Student: The target is a VRR-NUC domain-containing protein from Bradyrhizobium, with this sequence: MIAFACRVDHDPREPSEHKLQTQVIDLIDIGKTHPDIFAFAIPNAGRRGFQTATKMKAEGLRAGVADVCVMLLEGRTGWLELKKRKGGRQSDEQKGFEARCKRLGHPYALARTLDEAITALVRWGVLKPTNF

The starting binder is a nanobody: QVQLVESGGGLVQAGGSLRLSCTASGRTDSIWVVAWFRQAPGKERDRVSAILTGTGITWYHDSVKGRFTISRDNAKNTVYLQMNSLKPEDTAVYYCAARSGGRPFISESNAYWGQGTQVTVSS

Modelled complex:
């Protein structure tokens, strides 16, 4: 477990998935151990009209894909699923995606807090714990 | 357009403390990362610490972790660097740098810079 003095905002309200994801992306950008490590979002949320959702599925949008993809050193790709602490459960599609990552050897993590995300990112070599 | 002004530098004996301030003016509502850099004569400019102004996430270089503390006052558009247990090797010009949202890294070409404040630590 990473034991560092994080100066994260101590707002007692639970962070939304949007807030958590923003924090994670910002953290990677500030603290990544190598300039070629690259994180990006997989847009998969939001209210959409019926026709817009149908078009996106035809173009390859898949249920269950993780929220953030991280290109790692040595050709590896990590997948980070973010859930709000209250009410955030993996769907069956999300569990299927996790199982696929395991079968193929892609690093996968589910995080409900910034600390959980940091733990995974340290394990993947993205962050150095002593800097935070 | 953003302007940054550093203050609080000076001469201090080893073991002492200083508090630097970086105050932003202009279109500051778009700034989401502020960092302190330092440059000693003949050396490259190094990032010392950084803070995301919206989240409060902080980062410290190994050489200052545990001695320096970065903090913010968003209402005053000001970021502080509390420097404790100062050593002669901390002697440098300290620069504040800021970046607006959407950019992943502060560099000389993608940030607003202050003019710098001298910190001198005598033995």
């Amino acid at each position: 477990m990473i034991a560092f003095a994080c100066r994260v905002d101590h707002d007692p309200r639970e962070p939304s998935e949007h807030k958590l994801q923003t924090q994670v992306i910002d953290l990677i950008d500030i603290g990544k151990t190598h300039p070629d490590i690259f994180a990006f979002a997989i847009p998969n949320a939001g209210r959409r009209g019926f026709q817009t959702a149908t078009k996106m599925k035809a173009e390859g949008l898949r249920a269950g894909v993780a929220d953030v993809c991280v290109m790692l050193l040595e050709g590896r790709t990590g997948w980070l699923e973010l859930k709000k602490r209250k009410g955030g459960r993996q769907s069956d599609e999300q569990k299927g995606f996790e199982a696929r990552c395991k079968r193929l050897g892609h690093p996968y993590a589910l995080a409900r807090t910034l600390d959980e995300a940091i733990t995974a990112l340290v394990r993947w070599g993205v962050l150095k714990p002593t800097n935070f | 357009q953003v302007q940054l002004v550093e203050s609080g530098g000076g001469l201090v004996q080893a073991g002492g403390s200083l508090r630097l301030s970086c105050t932003a003016s202009g279109r500051t509502d778009s700034i989401w990362v502020v960092a302190w850099f330092r440059q000693a004569p003949g050396k490259e400019r190094d990032r010392v610490s950084a803070i995301l102004t919206g989240t409060g996430i902080t980062w410290y270089h190994d050489s200052v972790k545990g001695r320096f503390t970065i903090s913010r006052d968003n209402a005053k558009n000001t970021v502080y660097l509390q420097m404790n247990s100062l050593k002669p090797e901390d002697t440098a010009v300290y620069y504040c740098a800021a970046r607006s949202g959407g950019r992943p890294f502060i560099s000389e070409s993608n940030a607003y810079w202050g003019q710098g404040t001298q910190v001198t630590v005598s033995s």

How does it sit?

Tutor: All structures and binding effects here are computed, not measured, and numbering is sequential, not by an antibody scheme. In CDR2, Leu52 and Trp59 rest on the target's helical Ile30, and Trp59 also reaches its C-terminal Asn131 and Phe132. Framework residues Tyr60, Asp62 and Lys65 hydrogen-bond to that tail, while CDR3's Pro104 lies against target Asp29.

Student: What does L52Q do, given that Leu52 leans on target Ile30?

Tutor: It is a far poorer predicted binder, with no reliable pose. A polar amide probably suits that hydrophobic spot badly.

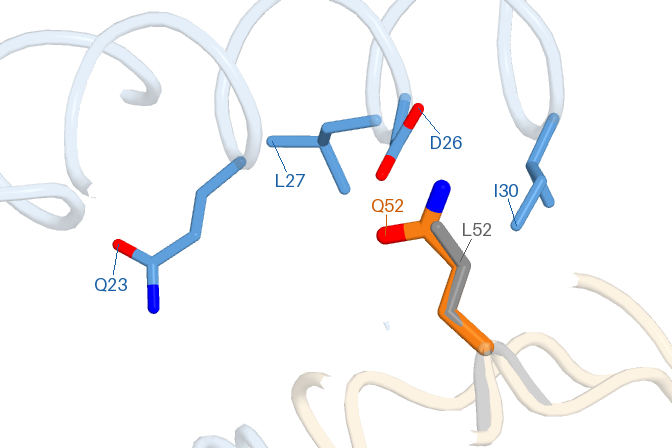
L52Q overlaid on the parent's pose, with the old side chain gray, the new one orange, and target Gln23, Asp26, Leu27 and Ile30 blue. In every panel, a dashed line is a polar contact in that particular model; the discussion ignores those that don't recur across predictions.

Student: And T58A in CDR2? Thr58 only grazes target Asn131 and Phe132.

Tutor: It comes out ahead in the prediction and becomes the parent. The pose shifts, but Ala58 grazes the same residues, so its contacts don't explain the gain.

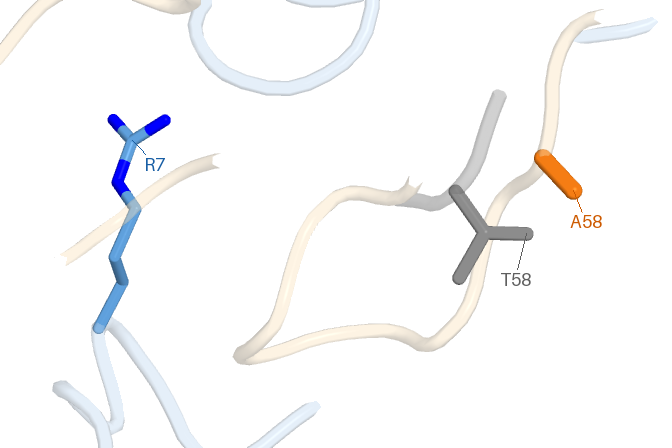
T58A, with target Arg7.

Student: CDR3's Arg103 forms a salt bridge with target Asp29. What about R103Q?

Tutor: Predicted binding is about the same, so the parent stays. Gln103 only brushes target Asp26 and Asp29, and Pro104 loses its packing on both. The binder's Arg99 picks up a salt bridge to Asp26, which may compensate.

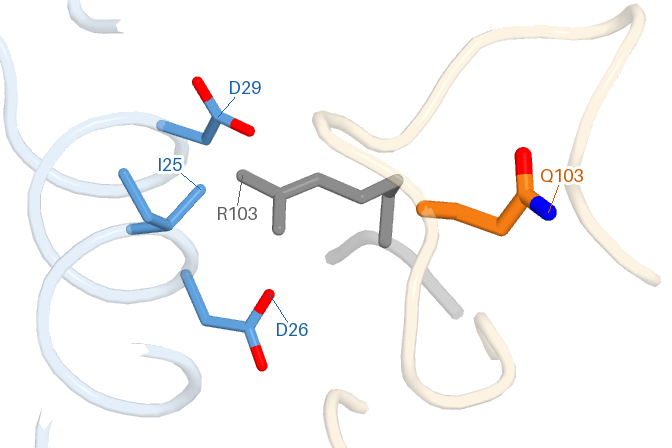
R103Q, with target Ile25, Asp26 and Asp29.

Student: How about T28V in CDR1, where Thr28 skims target Ala3, Phe4 and Ala5?

Tutor: It ties in silico and isn't kept. Val28 makes no lasting contact, suggesting that little depends on the hydroxyl.

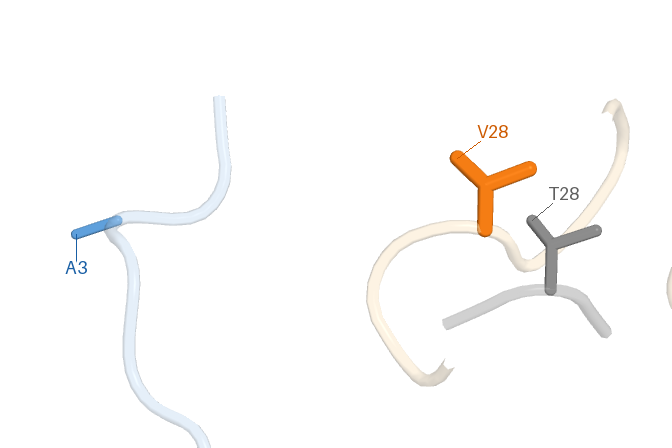
T28V, with target Ala3.

Student: A50V/W59M alters two CDR2 residues on target Ile30, with Trp59 also covering Gly31, Asn131 and Phe132. What happens?

Tutor: The pair is predicted to destabilize the complex greatly. Both new residues still touch Ile30, but the pose moves, Leu52 leaves Ile30, and Tyr60 loses its hydrogen bonds to Asn131, although Met59 makes a backbone bond there. Crowding by valine or loss of the broad ring could be responsible.

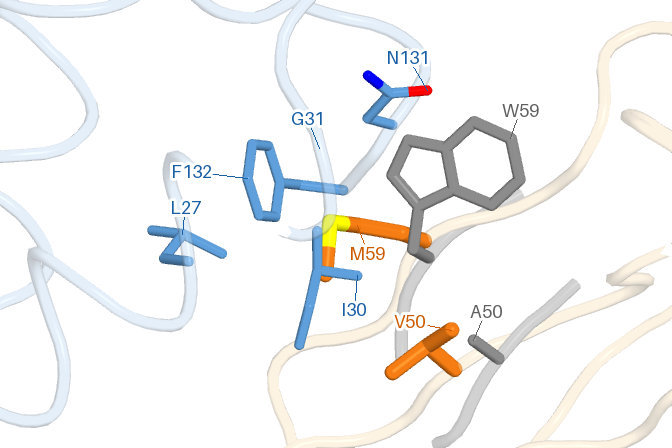
A50V/W59M, with target Leu27, Ile30, Gly31, Asn131 and Phe132.

Student: What of I57R/P104A? CDR2's Ile57 lightly touches target Leu27 and Ile30, and Pro104 sits against Asp26 and Asp29.

Tutor: It falls far behind in the prediction. Arg57 gains a salt bridge to target Asp115 and packs against Phe132, while Ala104 keeps only faint contacts. A long, charged side chain may fit poorly among hydrophobic neighbors, but either mutation could be the cause.

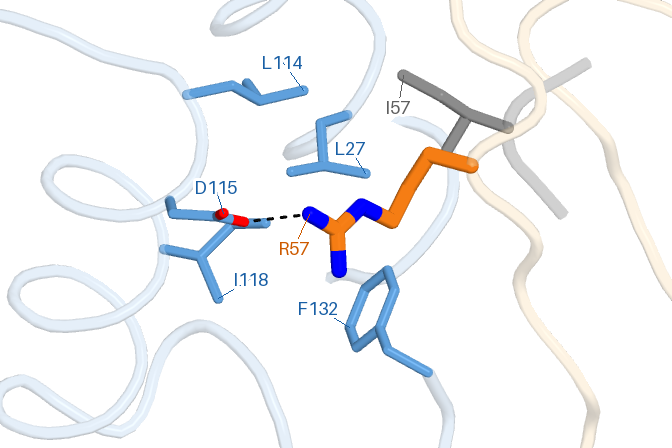
I57R from the I57R/P104A design, with target Leu27, Leu114, Asp115, Ile118 and Phe132.

Student: CDR2's Thr53 rests on target Phe4. Does T53V change anything?

Tutor: The prediction hardly moves, and the parent stands. Valine has threonine's shape and meets Phe4 too, so shape probably matters more than polarity here.

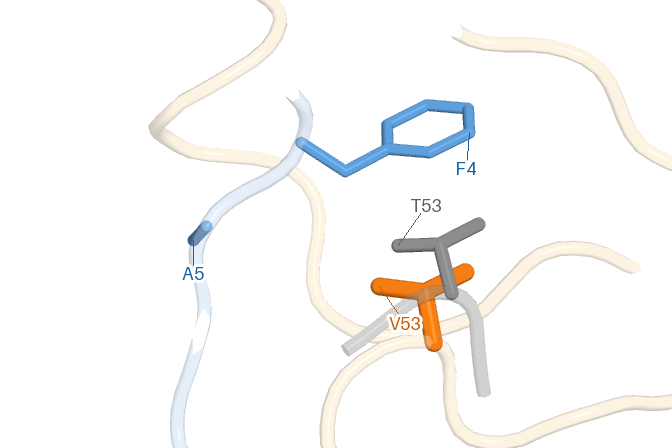
T53V, with target Phe4 and Ala5.

Student: And I57V, trimming the isoleucine that brushes target Leu27 and Ile30?

Tutor: This is a better predicted binder and the new parent. The pose shifts and Val57 settles against target Leu114 and Phe132. The binder's Val33 gains contact with Asp26 and its Ile106 with Ile30, while Leu52 trades Ile30 for Gln23 and Pro104 loosens. The shorter hydrophobic side chain seems to allow a better seating.

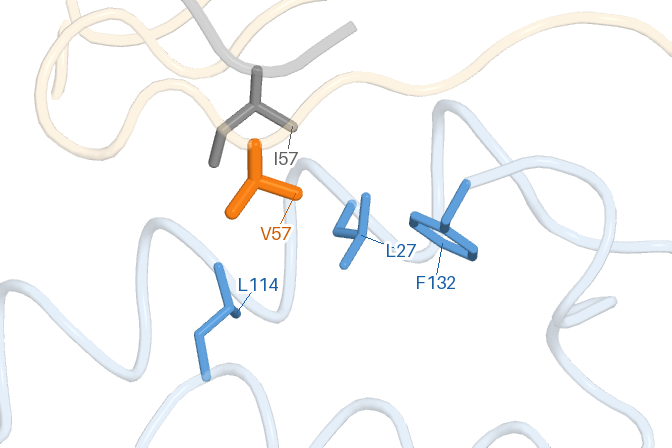
I57V, with target Leu27, Leu114 and Phe132.

Student: In CDR3, Pro104 now barely reaches target Ile25 and Asp26, and Ile106 lies on Ile30. How does P104S/I106D fare?

Tutor: It outperforms the parent in silico and replaces it. Ser104 hydrogen-bonds to target Asp29, and Asp106 forms a salt bridge with Lys32, despite sitting near Asp29's like charge. Arg99 also pairs with that aspartate, and Leu52 returns to Ile30. Polar partners probably suit this charged patch, though neither mutation can be credited alone.

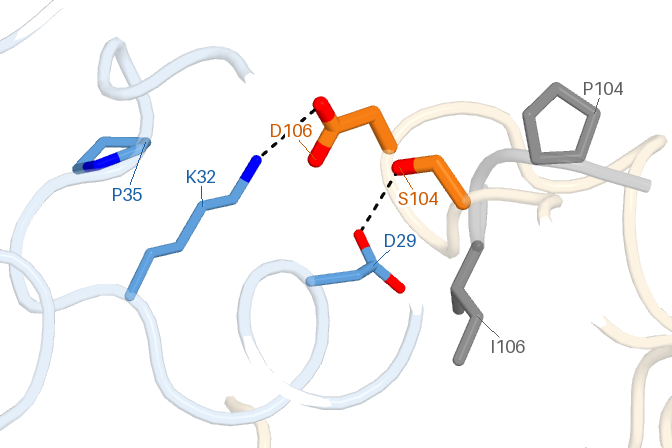
P104S/I106D, with the old binder overlaid on the new pose beside target Asp29, Lys32 and Pro35.

Student: Their neighbor Phe105 hydrogen-bonds to target Asp29 through its backbone. What does F105M do?

Tutor: It is a poorer predicted binder. Met105 keeps that bond and packs against the aspartate, but Ser104's hydrogen bond disappears. The ring may help hold the loop in shape.

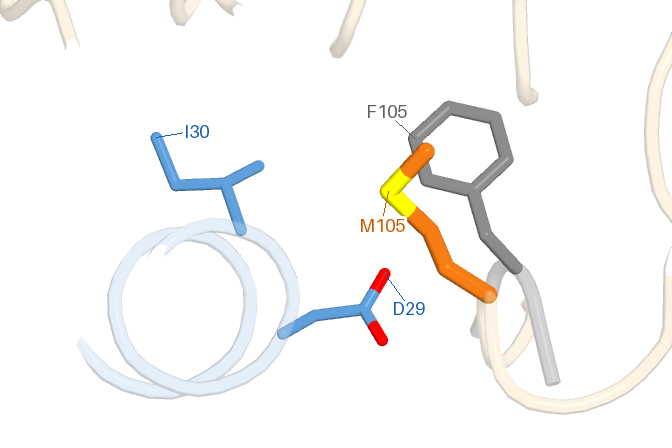
F105M, with target Asp29 and Ile30.

Student: And R99K/S107N in CDR3? Arg99 bridges target Asp26 and Asp29, while Ser107 has no stable contact.

Tutor: The design comes out level in the prediction and isn't adopted. Lys99 pairs only with Asp26, and Asn107 also stays clear of the target.

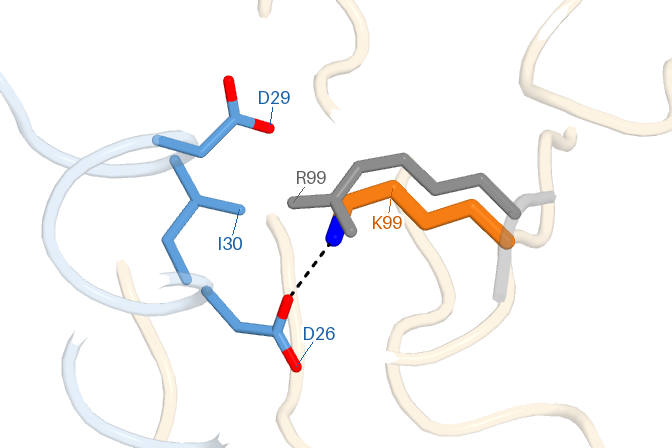
R99K from the R99K/S107N design, with target Asp26, Asp29 and Ile30.

Student: What if R99K alone replaces that arginine between the two aspartates?

Tutor: Predicted binding is again unchanged, so Arg99 stays. Lysine keeps the Asp26 salt bridge, which appears sufficient, and the comparison suggests that S107N matters little.

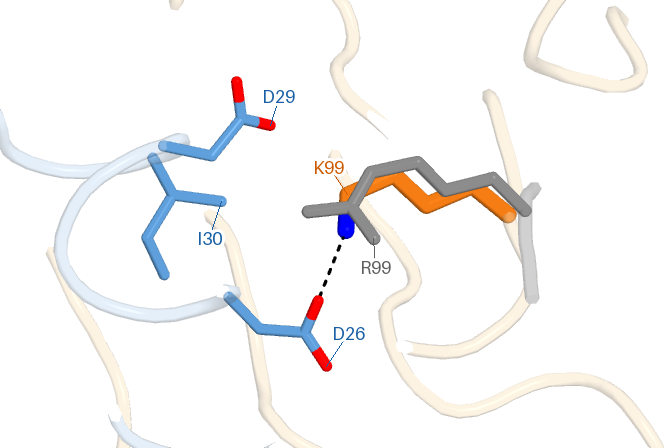
R99K, with target Asp26, Asp29 and Ile30.

Student: CDR2's Thr55 just grazes target Gln23. How about T55V?

Tutor: It neither gains nor loses in silico, and the parent remains. Val55 brushes Gln23 and Leu114, probably too lightly to matter.

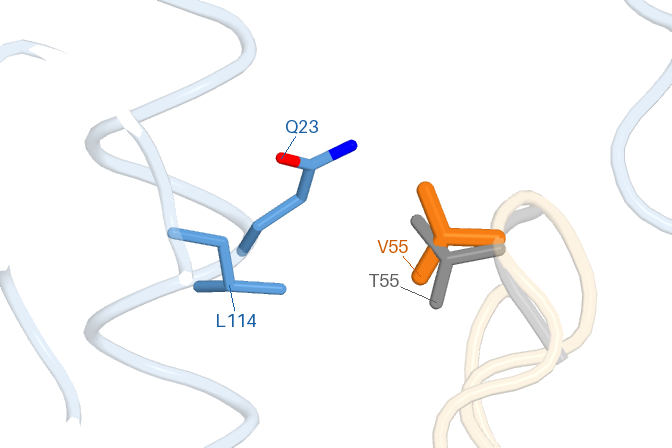
T55V, with target Gln23 and Leu114.

Student: What about I31R in CDR1, where Ile31 packs against target Phe4?

Tutor: It is roughly an equal predicted binder and isn't carried forward. The pose shifts, Arg31 only skims target Thr22 and Asp26, and the binder's Trp32 leaves Lys19 and Thr22. The contacts don't explain why those losses cost so little.

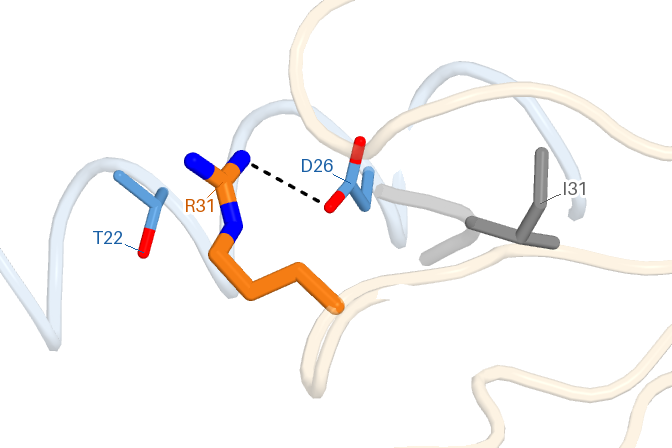
I31R, with the old binder overlaid on the new pose beside target Thr22 and Asp26.

Student: The binder's own Asp29, in CDR1, forms a salt bridge with target Arg7, and CDR3's Gly102 backbone hydrogen-bonds to target Asp26. What does D29I/G102N do?

Tutor: It underperforms in silico. Ile29 has no steady partner, Asn102 barely meets Asp26, and Phe105 loses its backbone bond to target Asp29. The missing charge or the loss of glycine's flexibility could account for it.

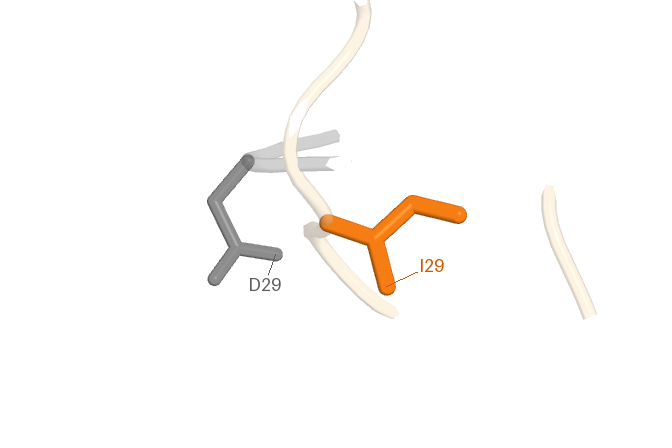
D29I from the D29I/G102N design, with the old binder overlaid on the new pose and no target residue near enough to draw.

Student: And V34W/F105K? CDR1's Val34 touches target Phe4, and Phe105 has that backbone bond to target Asp29.

Tutor: This is a much poorer predicted binder, and no dependable pose emerges. Tryptophan may be too large for valine's space, or lysine may unsettle CDR3, as methionine seemed to.

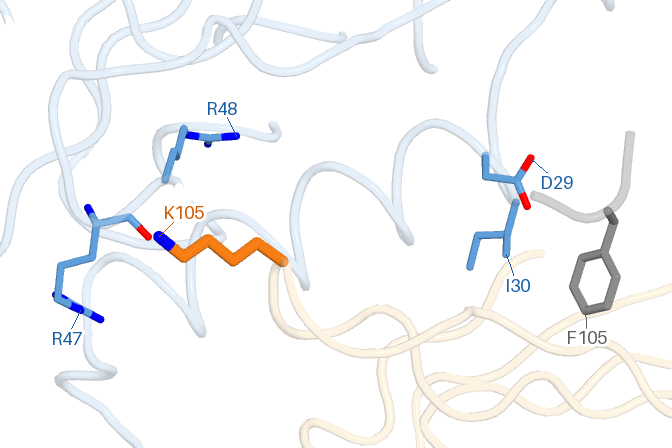
F105K from the V34W/F105K design, overlaid on the parent's pose with target Asp29, Ile30, Arg47 and Arg48.

Student: What about D29S/V33A in CDR1? The binder's Asp29 pairs with target Arg7, and Val33 rests on Asp26.

Tutor: The pair is predicted to destabilize the complex. Ser29 only grazes target Ala3 and Ala5, Ala33 barely reaches Ile30, and Trp32 slips from Lys19 and Thr22 to Asp26. Both designs that remove the Arg7 salt bridge fall behind, hinting that it matters, though each carries a second mutation.

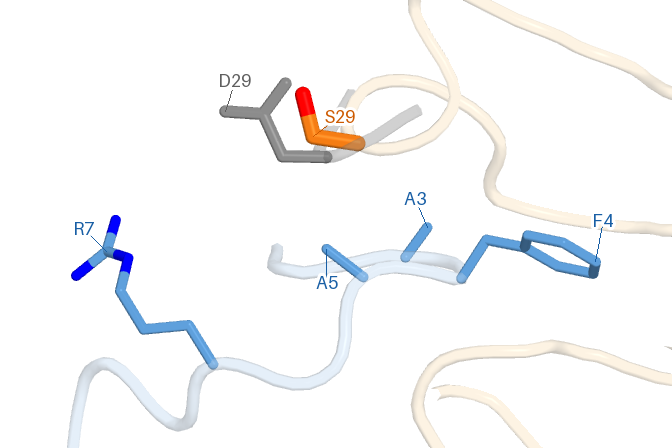
D29S from the D29S/V33A design, with target Ala3, Phe4, Ala5 and Arg7.

Student: Which design is best overall?

Tutor: The one carrying I57V/T58A/P104S/I106D, a far better predicted binder than the start, with a confidently modelled interface: QVQLVESGGGLVQAGGSLRLSCTASGRTDSIWVVAWFRQAPGKERDRVSAILTGTGVAWYHDSVKGRFTISRDNAKNTVYLQMNSLKPEDTAVYYCAARSGGRSFDSESNAYWGQGTQVTVSS

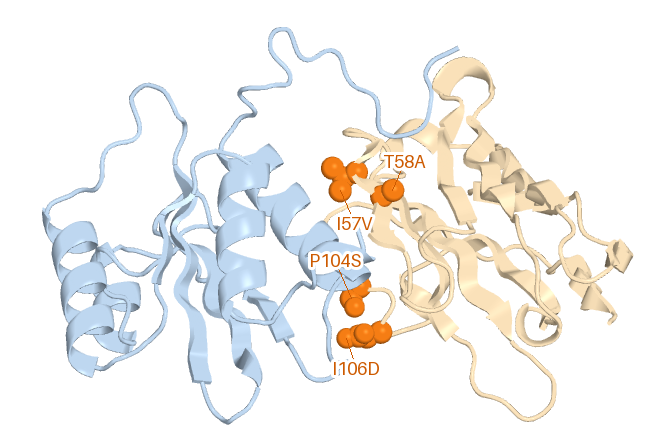
The whole final complex, with the target pale blue, the binder pale orange and the side chains that differ from the start as orange spheres.

Student: So what does this target want from a binder?

Tutor: The predictions favor hydrophobic cover for its Ile30 and Phe132, from Ala50, Leu52, Trp59 and a compact Val57, with alanine at 58 and framework hydrogen bonds to its tail. Target Asp26, Asp29 and Lys32 suit polar partners in CDR3: a positive charge at 99, Ser104 with Asp106, and backbone bonds from Gly102 and Phe105. Near the target's N-terminus, Thr53 and Val34 meet Phe4, and an aspartate at binder position 29 appears useful against Arg7.

The predictions argue against glutamine at 52 and against replacing Phe105. With less certainty, because those mutations came in pairs, they also discourage arginine at 57, extra bulk at 34 or 50, and giving up Trp59.